Engineer: The target is the bacterial RNA-binding protein KhpA: MKEFILFIVKHLVDNPDAVVVNEVDGERTVVYELRVGQGDMGKVIGKRGQTAKSIRTLLAAASAKTGKRAVLEILE

The starting nanobody, numbered sequentially along its chain, is: EVQLLESGGGEVQPGGSLRLSCAASGFTVSTSVMSWYRQAPGKQREWVSTIFSDGSLDYAESVKGRFTISRDNAKNTLYLQMSSLRAEDTAVYYCAKLRGIIITADGPDPIDLYWGQGTLVTVKP

Predicted starting complex, target first:
């Protein structure tokens, strides 16, 4: 999952070298921490948040398979 | 450093118009998700409008048809054109830049914002 997020996001943004993804695995929650360069948040969000909506579907699938609540935190 | 400086607030008669500006530095407005919020006395801060990086727009129902969000890429500036102003539009208006978002499978998606200092709009009774 982490590697997939990294691959997709690097292809969306203007500064792929600034993209970092970390996984924080908790007892009931797994958090994917994504950092992007200044000005690249809009590229990741997409038109009216369409990319964010697609990410939501992936997180739902990850949660179903792991039994944990999957969360993506995106920060510039 | 991200900075947001609002201007253009003031007193206006009901039915009047104002244009708010937000001069931005430390980032590019045209590639960012930018918003206007407002806070009336004694009330919680509420969302007004958003312009997405692709130029698509969204508005709170209470301001649709009266307010227009826009930007000037050459000036790195966000605008809010307000018309048909009413007493309930009296508030401090804030420019905001999306800093972060938490996406979950079923929402809601809490956001983190950089905020400006605000500019006061007063619509006289």
């Amino acid at each position: 999952m982490k590697e997939f997020i990294l691959f997709i996001v690097k292809h969306l943004v203007d500064n792929p070298d600034a993209v970092v993804v970390n996984e924080v695995d908790g007892e009931r929650t797994v958090v994917y921490e994504l950092r992007v360069g200044q000005g690249d948040m809009g590229k990741v969000i997409g038109k009216r948040g369409q990319t964010a909506k697609s990410i939501r579907t992936l997180l739902a699938a990850a949660s179903a398979k792991t039994g944990k609540r999957a969360v993506l935190e995106i920060l510039e | 450093e991200v900075q947001l400086l609002e201007s253009g607030g003031g007193e206006v008669q009901p039915g009047g118009s104002l244009r708010l500006s937000c001069a931005a530095s430390g980032f590019t407005v045209s590639t960012s998700v930018m918003s206007w919020y407002r806070q009336a006395p004694g009330k919680q801060r509420e969302w007004v409008s958003t312009i997405f990086s692709d130029g698509s727009l969204d508005y709170a129902e209470s301001v649709k048809g009266r307010f227009t969000i826009s930007r000037d890429n050459a000036k790195n500036t966000l605008y809010l054109q307000m018309s048909s102003l009413r007493a309930e539009d009296t508030a401090v208006y804030y420019c905001a830049k999306l800093r972060g978002i938490i996406i979950t499978a079923d929402g809601p998606d809490p956001i983190d914002l950089y905020w400006g200092q605000g500019t006061l709009v007063t619509v006289k009774p």

Analyst: All structures and binding changes here come from a model's assessment of each variant's interface, not from measurement.

Engineer: The first candidate is p.Pro108Ile, at a CDR3 proline with no steady target contact. Does it hurt binding?

Analyst: No, it is predicted to help greatly, and this becomes the baseline. Ile108 rests against the target's helical Ala52, Lys53 and Arg56. Binder Ile101 and Ile102 also gain contacts, although binder Asp109 loses its salt bridge to target Arg56. Covering the helix with a larger hydrophobic side chain probably outweighs that loss.

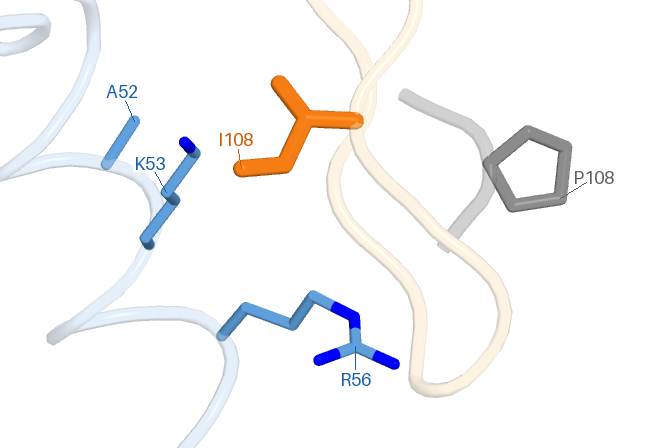
The p.Pro108Ile substitution beside target Ala52, Lys53 and Arg56, with the old side chain gray, the new one orange and target residues blue. Only one of the repeated predictions is pictured each time, with dashes for its possible hydrogen bonds; the description keeps to bonds found in a majority of the models.

Engineer: CDR3's Thr104 lies against target Arg69 and Val71. Does p.Thr104Pro strengthen or weaken the complex?

Analyst: It weakens the predicted complex severely, leaving no reliable binding arrangement. Proline restricts the backbone and removes its amide hydrogen, which may distort the loop where it runs along the target's strand.

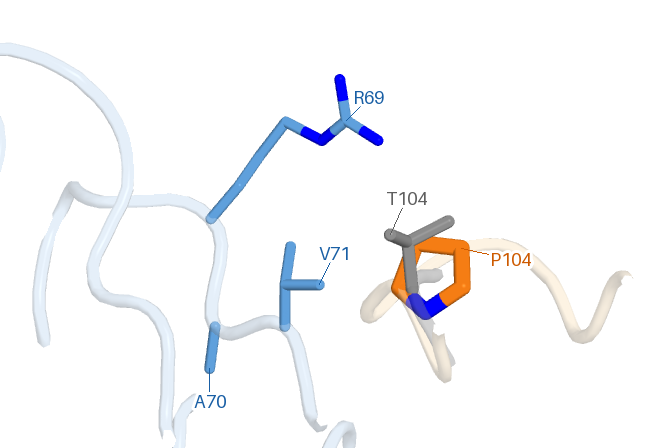
The p.Thr104Pro substitution with target Arg69, Ala70 and Val71.

Engineer: In CDR2, Leu57 hydrogen-bonds through its backbone to target Arg48. Does p.Leu57Thr improve affinity?

Analyst: No, predicted affinity is steady, so the baseline stays. Threonine makes the same backbone bond, suggesting that the leucine side chain contributes little.

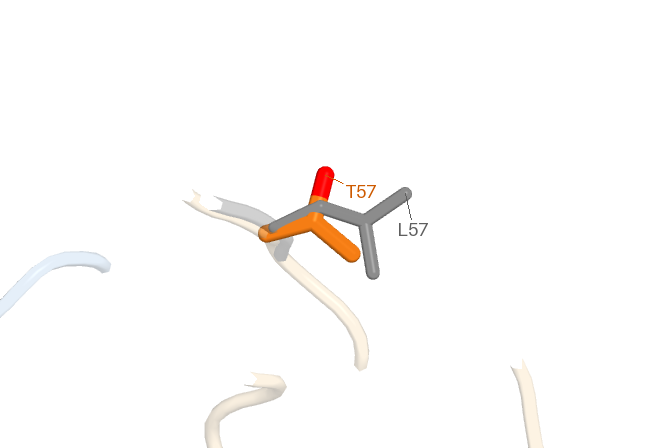
The p.Leu57Thr substitution, with no target residue near enough to draw.

Engineer: Neighboring Ser56 hydrogen-bonds to the backbone of target Arg48. Is p.Ser56Gln expected to keep, gain or lose binding?

Analyst: It is expected to keep it, and is not carried forward. Glutamine leans on target Arg48 instead, while binder Phe52 loses its packing and binder Leu57 its backbone bond. These CDR2 contacts seem dispensable or easily replaced.

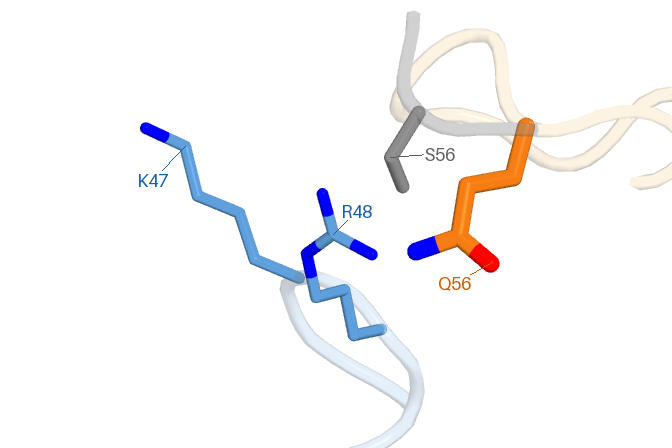
The p.Ser56Gln substitution near target Lys47 and Arg48.

Engineer: The next candidate pairs p.Ile101Gly with p.Asp112Asn in CDR3. Ile101 contacts target Met41, Ile45 and Ile74, and shares a backbone hydrogen bond with the last. Asp112 only grazes target Leu75. Does the pair hurt binding?

Analyst: Yes, predicted binding suffers badly, and the model cannot place the binder with confidence. Replacing a well-packed isoleucine with flexible glycine is a plausible cause, but the two substitutions are not separated.

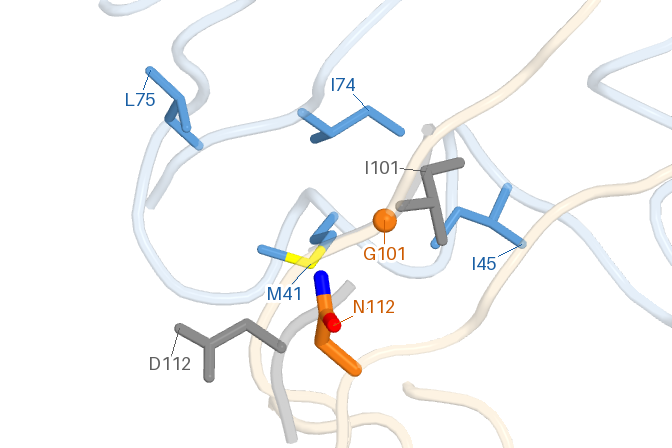
The p.Ile101Gly and p.Asp112Asn substitutions with target Met41, Ile45, Ile74 and Leu75.

Engineer: CDR1's Val33 lightly brushes target Gly42 and Ile45. Does p.Val33Ile strengthen or weaken the complex?

Analyst: It does neither in the prediction, so valine stays. Isoleucine touches the same residues just as lightly. Binder Phe52 and Asp54 lose their packing against the target, at no evident cost.

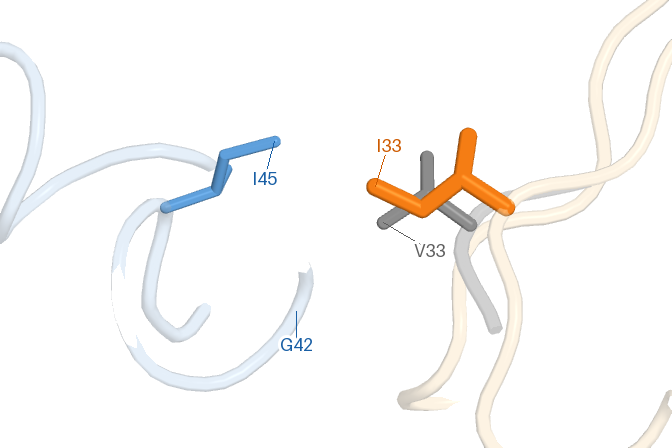
The p.Val33Ile substitution beside target Gly42 and Ile45.

Engineer: Gly100 in CDR3 has only faint contact with target Met41, Ile74 and Leu75. Does p.Gly100Arg improve affinity?

Analyst: No, predicted affinity drops. Arginine reaches target Glu73 and Leu75, forming a salt bridge with the glutamate, but binder Ile102 loses target Val71 and binder Phe52 loses target Ile45. The loop may need glycine's small size or backbone freedom more than it needs this charge pair.

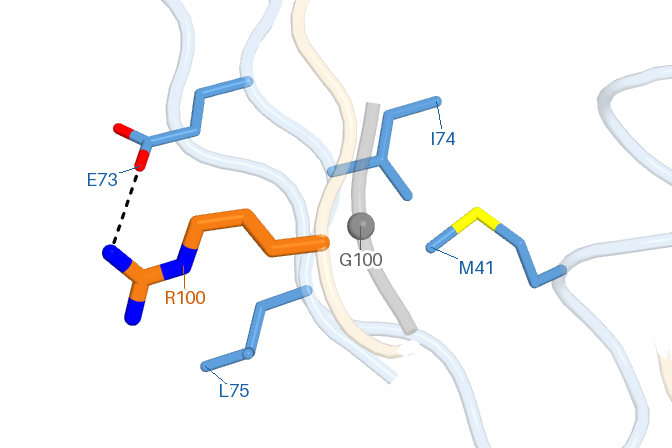
The p.Gly100Arg substitution among target Met41, Glu73, Ile74 and Leu75.

Engineer: Back at binder Leu57, with its backbone bond to target Arg48, should p.Leu57Arg keep, gain or lose binding?

Analyst: It is predicted to keep it, and the baseline is unchanged. Arg57 has no lasting target contact, so even the backbone bond appears to matter little.

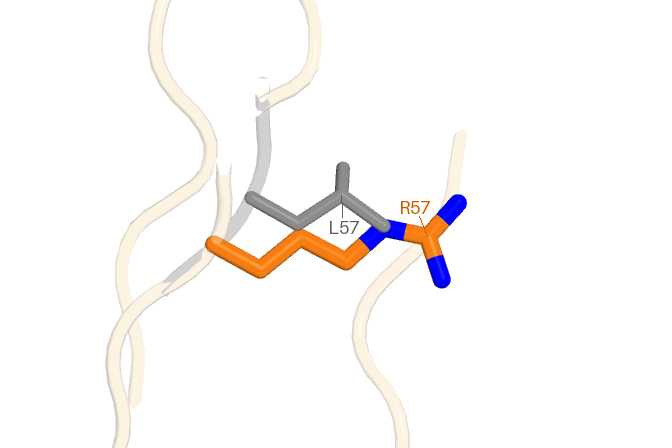
The p.Leu57Arg substitution, with no target residue within drawing range.

Engineer: Does p.Ser56Asp, replacing the serine that bonds to the backbone of target Arg48, hurt binding?

Analyst: No, modelled binding is essentially unchanged, and serine stays. Despite its opposite charge, aspartate only skims target Arg48. Binder Phe52 and Leu57 lose their contacts with that arginine, and binder Ile101 loses target Ile45. As with glutamine, the position looks tolerant.

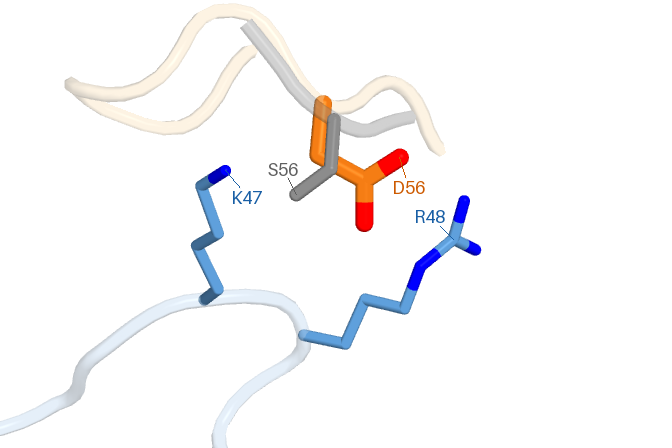
The p.Ser56Asp substitution near target Lys47 and Arg48.

Engineer: Now p.Arg99Leu comes with p.Ile103Arg in CDR3. Arg99 pairs backbones with target Glu76 and sits near the like-charged target Arg35. Ile103 nestles among target Ala52, Ile55, Arg56, Leu59 and Leu72, pairing backbones with Leu72. Do they strengthen or weaken the complex?

Analyst: They weaken it greatly in the model, and no dependable pose emerges. Forcing a charge into a largely hydrophobic pocket could outweigh any relief from repulsion at binder position 99, though neither substitution can be blamed alone.

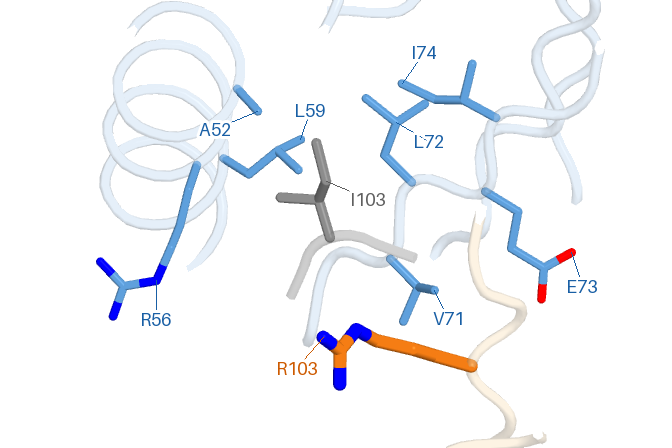
The p.Ile103Arg substitution, overlaid on the baseline pose, with target residues including Ala52, Arg56, Leu59 and Leu72.

Engineer: CDR1's Thr31 just reaches target Gly39. Does p.Thr31Asn improve affinity?

Analyst: No, computed affinity holds steady, so threonine stays. Asparagine grazes target Gly39 and Gly42, probably too lightly to matter.

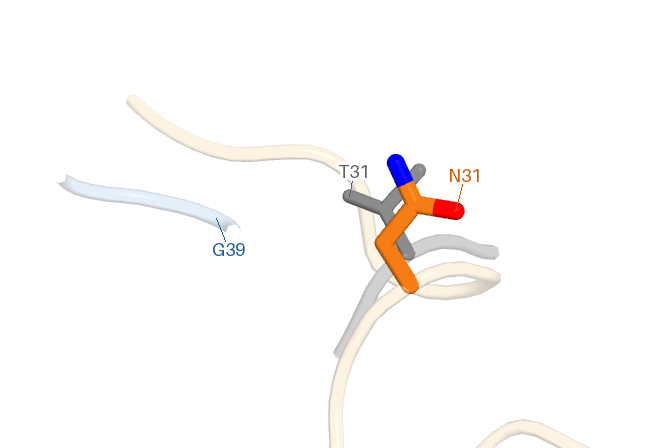
The p.Thr31Asn substitution beside target Gly39.

Engineer: CDR3's Ile102 lies across Val71 and Glu73 on the target's strand. Is p.Ile102Arg expected to keep, gain or lose binding?

Analyst: It is expected to gain binding, and it joins p.Pro108Ile in the baseline. Arginine retains both contacts and adds a salt bridge to target Glu73. Its long hydrocarbon stem probably stands in for isoleucine while its charged tip meets the acid.

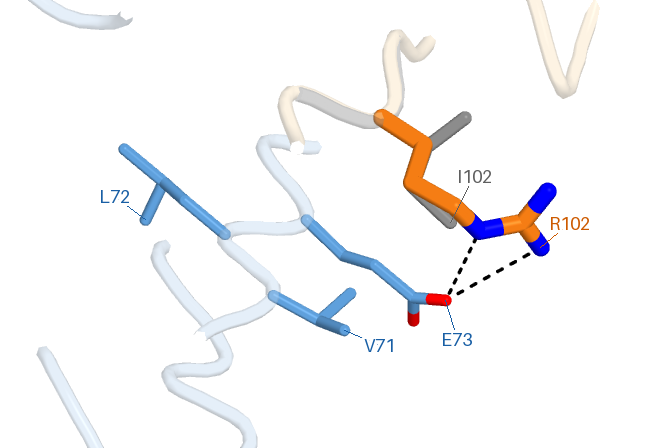
The p.Ile102Arg substitution with target Val71, Leu72 and Glu73.

Engineer: On this baseline, binder Val33 still only brushes target Gly42 and Ile45. Does p.Val33Ile hurt binding here?

Analyst: Yes, this time it hurts predicted binding. Isoleucine presses more closely on both residues, while binder Phe52 loses target Arg48 and binder Ser56 loses target Lys47 and Arg48. The extra bulk may displace CDR2, but similar losses are harmless in earlier candidates, so the contacts do not fully explain the drop.

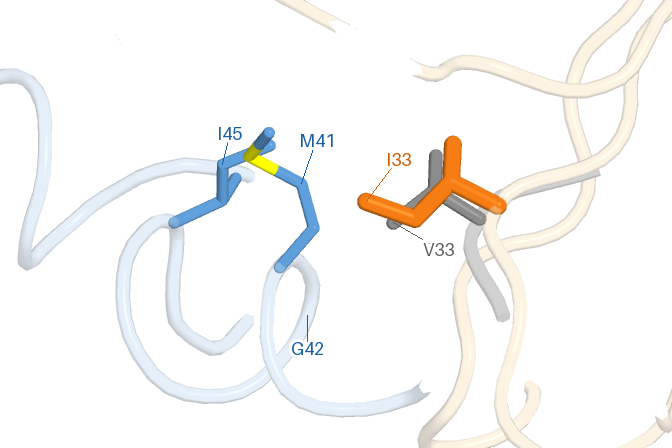
The p.Val33Ile substitution with target Met41, Gly42 and Ile45.

Engineer: Another candidate combines p.Leu57Phe with p.Ile111Tyr. Leu57 has its backbone bond to target Arg48, and CDR3's Ile111 touches target Glu73. Does the pair strengthen or weaken the complex?

Analyst: It strengthens the modelled complex, and both substitutions enter the baseline. Each new residue keeps its predecessor's contact, while binder Arg99 and Asp112 now settle against target Leu75. Tyrosine may help seat CDR3 along the strand, but its effect cannot be separated from phenylalanine's.

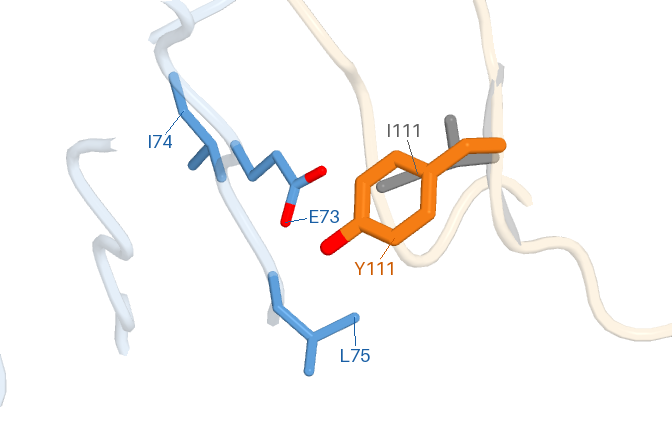
The p.Ile111Tyr substitution beside target Glu73, Ile74 and Leu75.

Engineer: Take p.Arg102Lys with p.Ile103Val. Arg102 contacts target Val71 and forms the salt bridge with Glu73, while Ile103 fills the pocket between the target's helix and strand. Does the pair improve affinity?

Analyst: No, predicted affinity drops sharply. Lysine keeps target Val71 but loses Glu73. Valine keeps the backbone bond and touches target Arg56 and Leu59, but no longer packs against Ala52, Ile55 or Leu72. Both replacements are chemically conservative yet shorter, so lost reach at either position could be responsible.

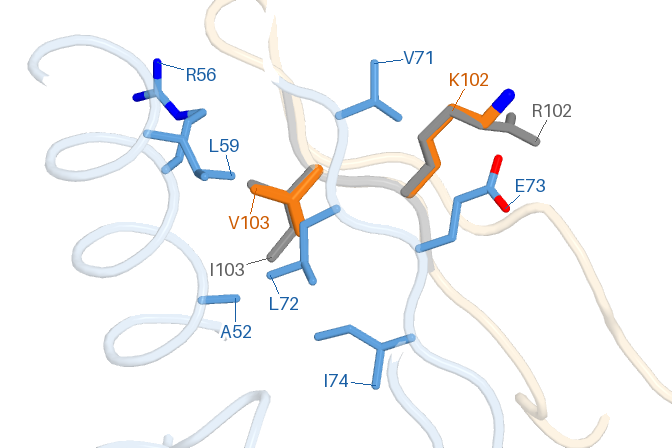
The p.Arg102Lys and p.Ile103Val substitutions with target residues including Ala52, Arg56, Leu59, Val71 and Glu73.

Engineer: Binder Ile101 still sits against target Met41, Ile45 and Ile74, with its backbone bond to Ile74. Should p.Ile101Asn keep, gain or lose binding?

Analyst: It is predicted to lose binding heavily, with no trustworthy placement on the target. Asparagine is similar in size but polar, which suggests that this patch needs a hydrophobic partner. That also fits the earlier candidate with glycine here.

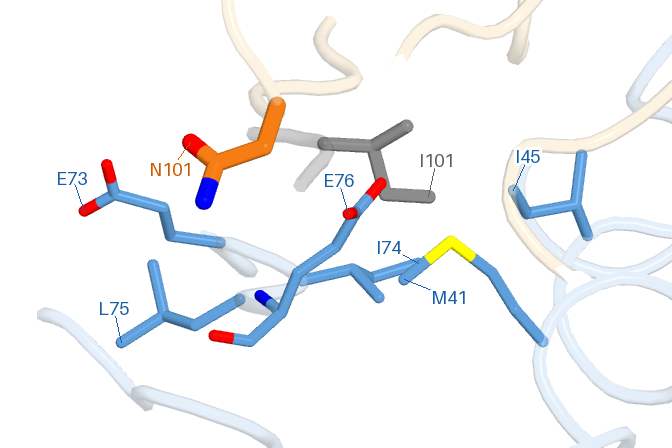
The p.Ile101Asn substitution with target residues including Met41, Ile45 and Ile74.

Engineer: Which candidate ranks highest overall?

Analyst: The one carrying p.Leu57Phe, p.Ile102Arg, p.Pro108Ile and p.Ile111Tyr. It is predicted to bind far better than the starting nanobody, with a confidently modelled interface. Its sequence is: EVQLLESGGGEVQPGGSLRLSCAASGFTVSTSVMSWYRQAPGKQREWVSTIFSDGSFDYAESVKGRFTISRDNAKNTLYLQMSSLRAEDTAVYYCAKLRGIRITADGIDPYDLYWGQGTLVTVKP

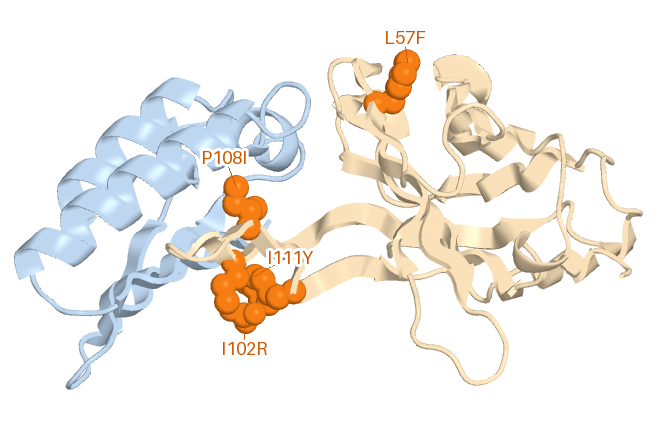
The whole final complex, with the target pale blue, the binder pale orange and side chains that differ from the start as orange spheres.

Engineer: What does this target want from a binder?

Analyst: The predictions favor a CDR3 that runs along the target's strand, with binder positions 99, 101 and 103 making backbone hydrogen bonds to target Glu76, Ile74 and Leu72. Binder Ile101 and Ile103 appear to be the hydrophobic anchors, the first against target Met41, Ile45 and Ile74, the second in the pocket around target Ile55 and Leu59.

They also favor isoleucine at binder position 108 to cover the helix, and arginine at 102 to combine packing with a salt bridge to target Glu73. Binder Phe57 and Tyr111 are supported only as a pair. Binder positions 31, 56 and 57 tolerate the single substitutions tried, without benefit.

In the binder, the predictions argue against polar asparagine at 101, proline at 104 and arginine at 100, even though that arginine makes a salt bridge. Extra bulk at 33 is neutral or harmful depending on the baseline. Glycine at 101, lysine at 102, and a shorter or charged side chain at 103 also look risky, although that evidence comes only from paired substitutions.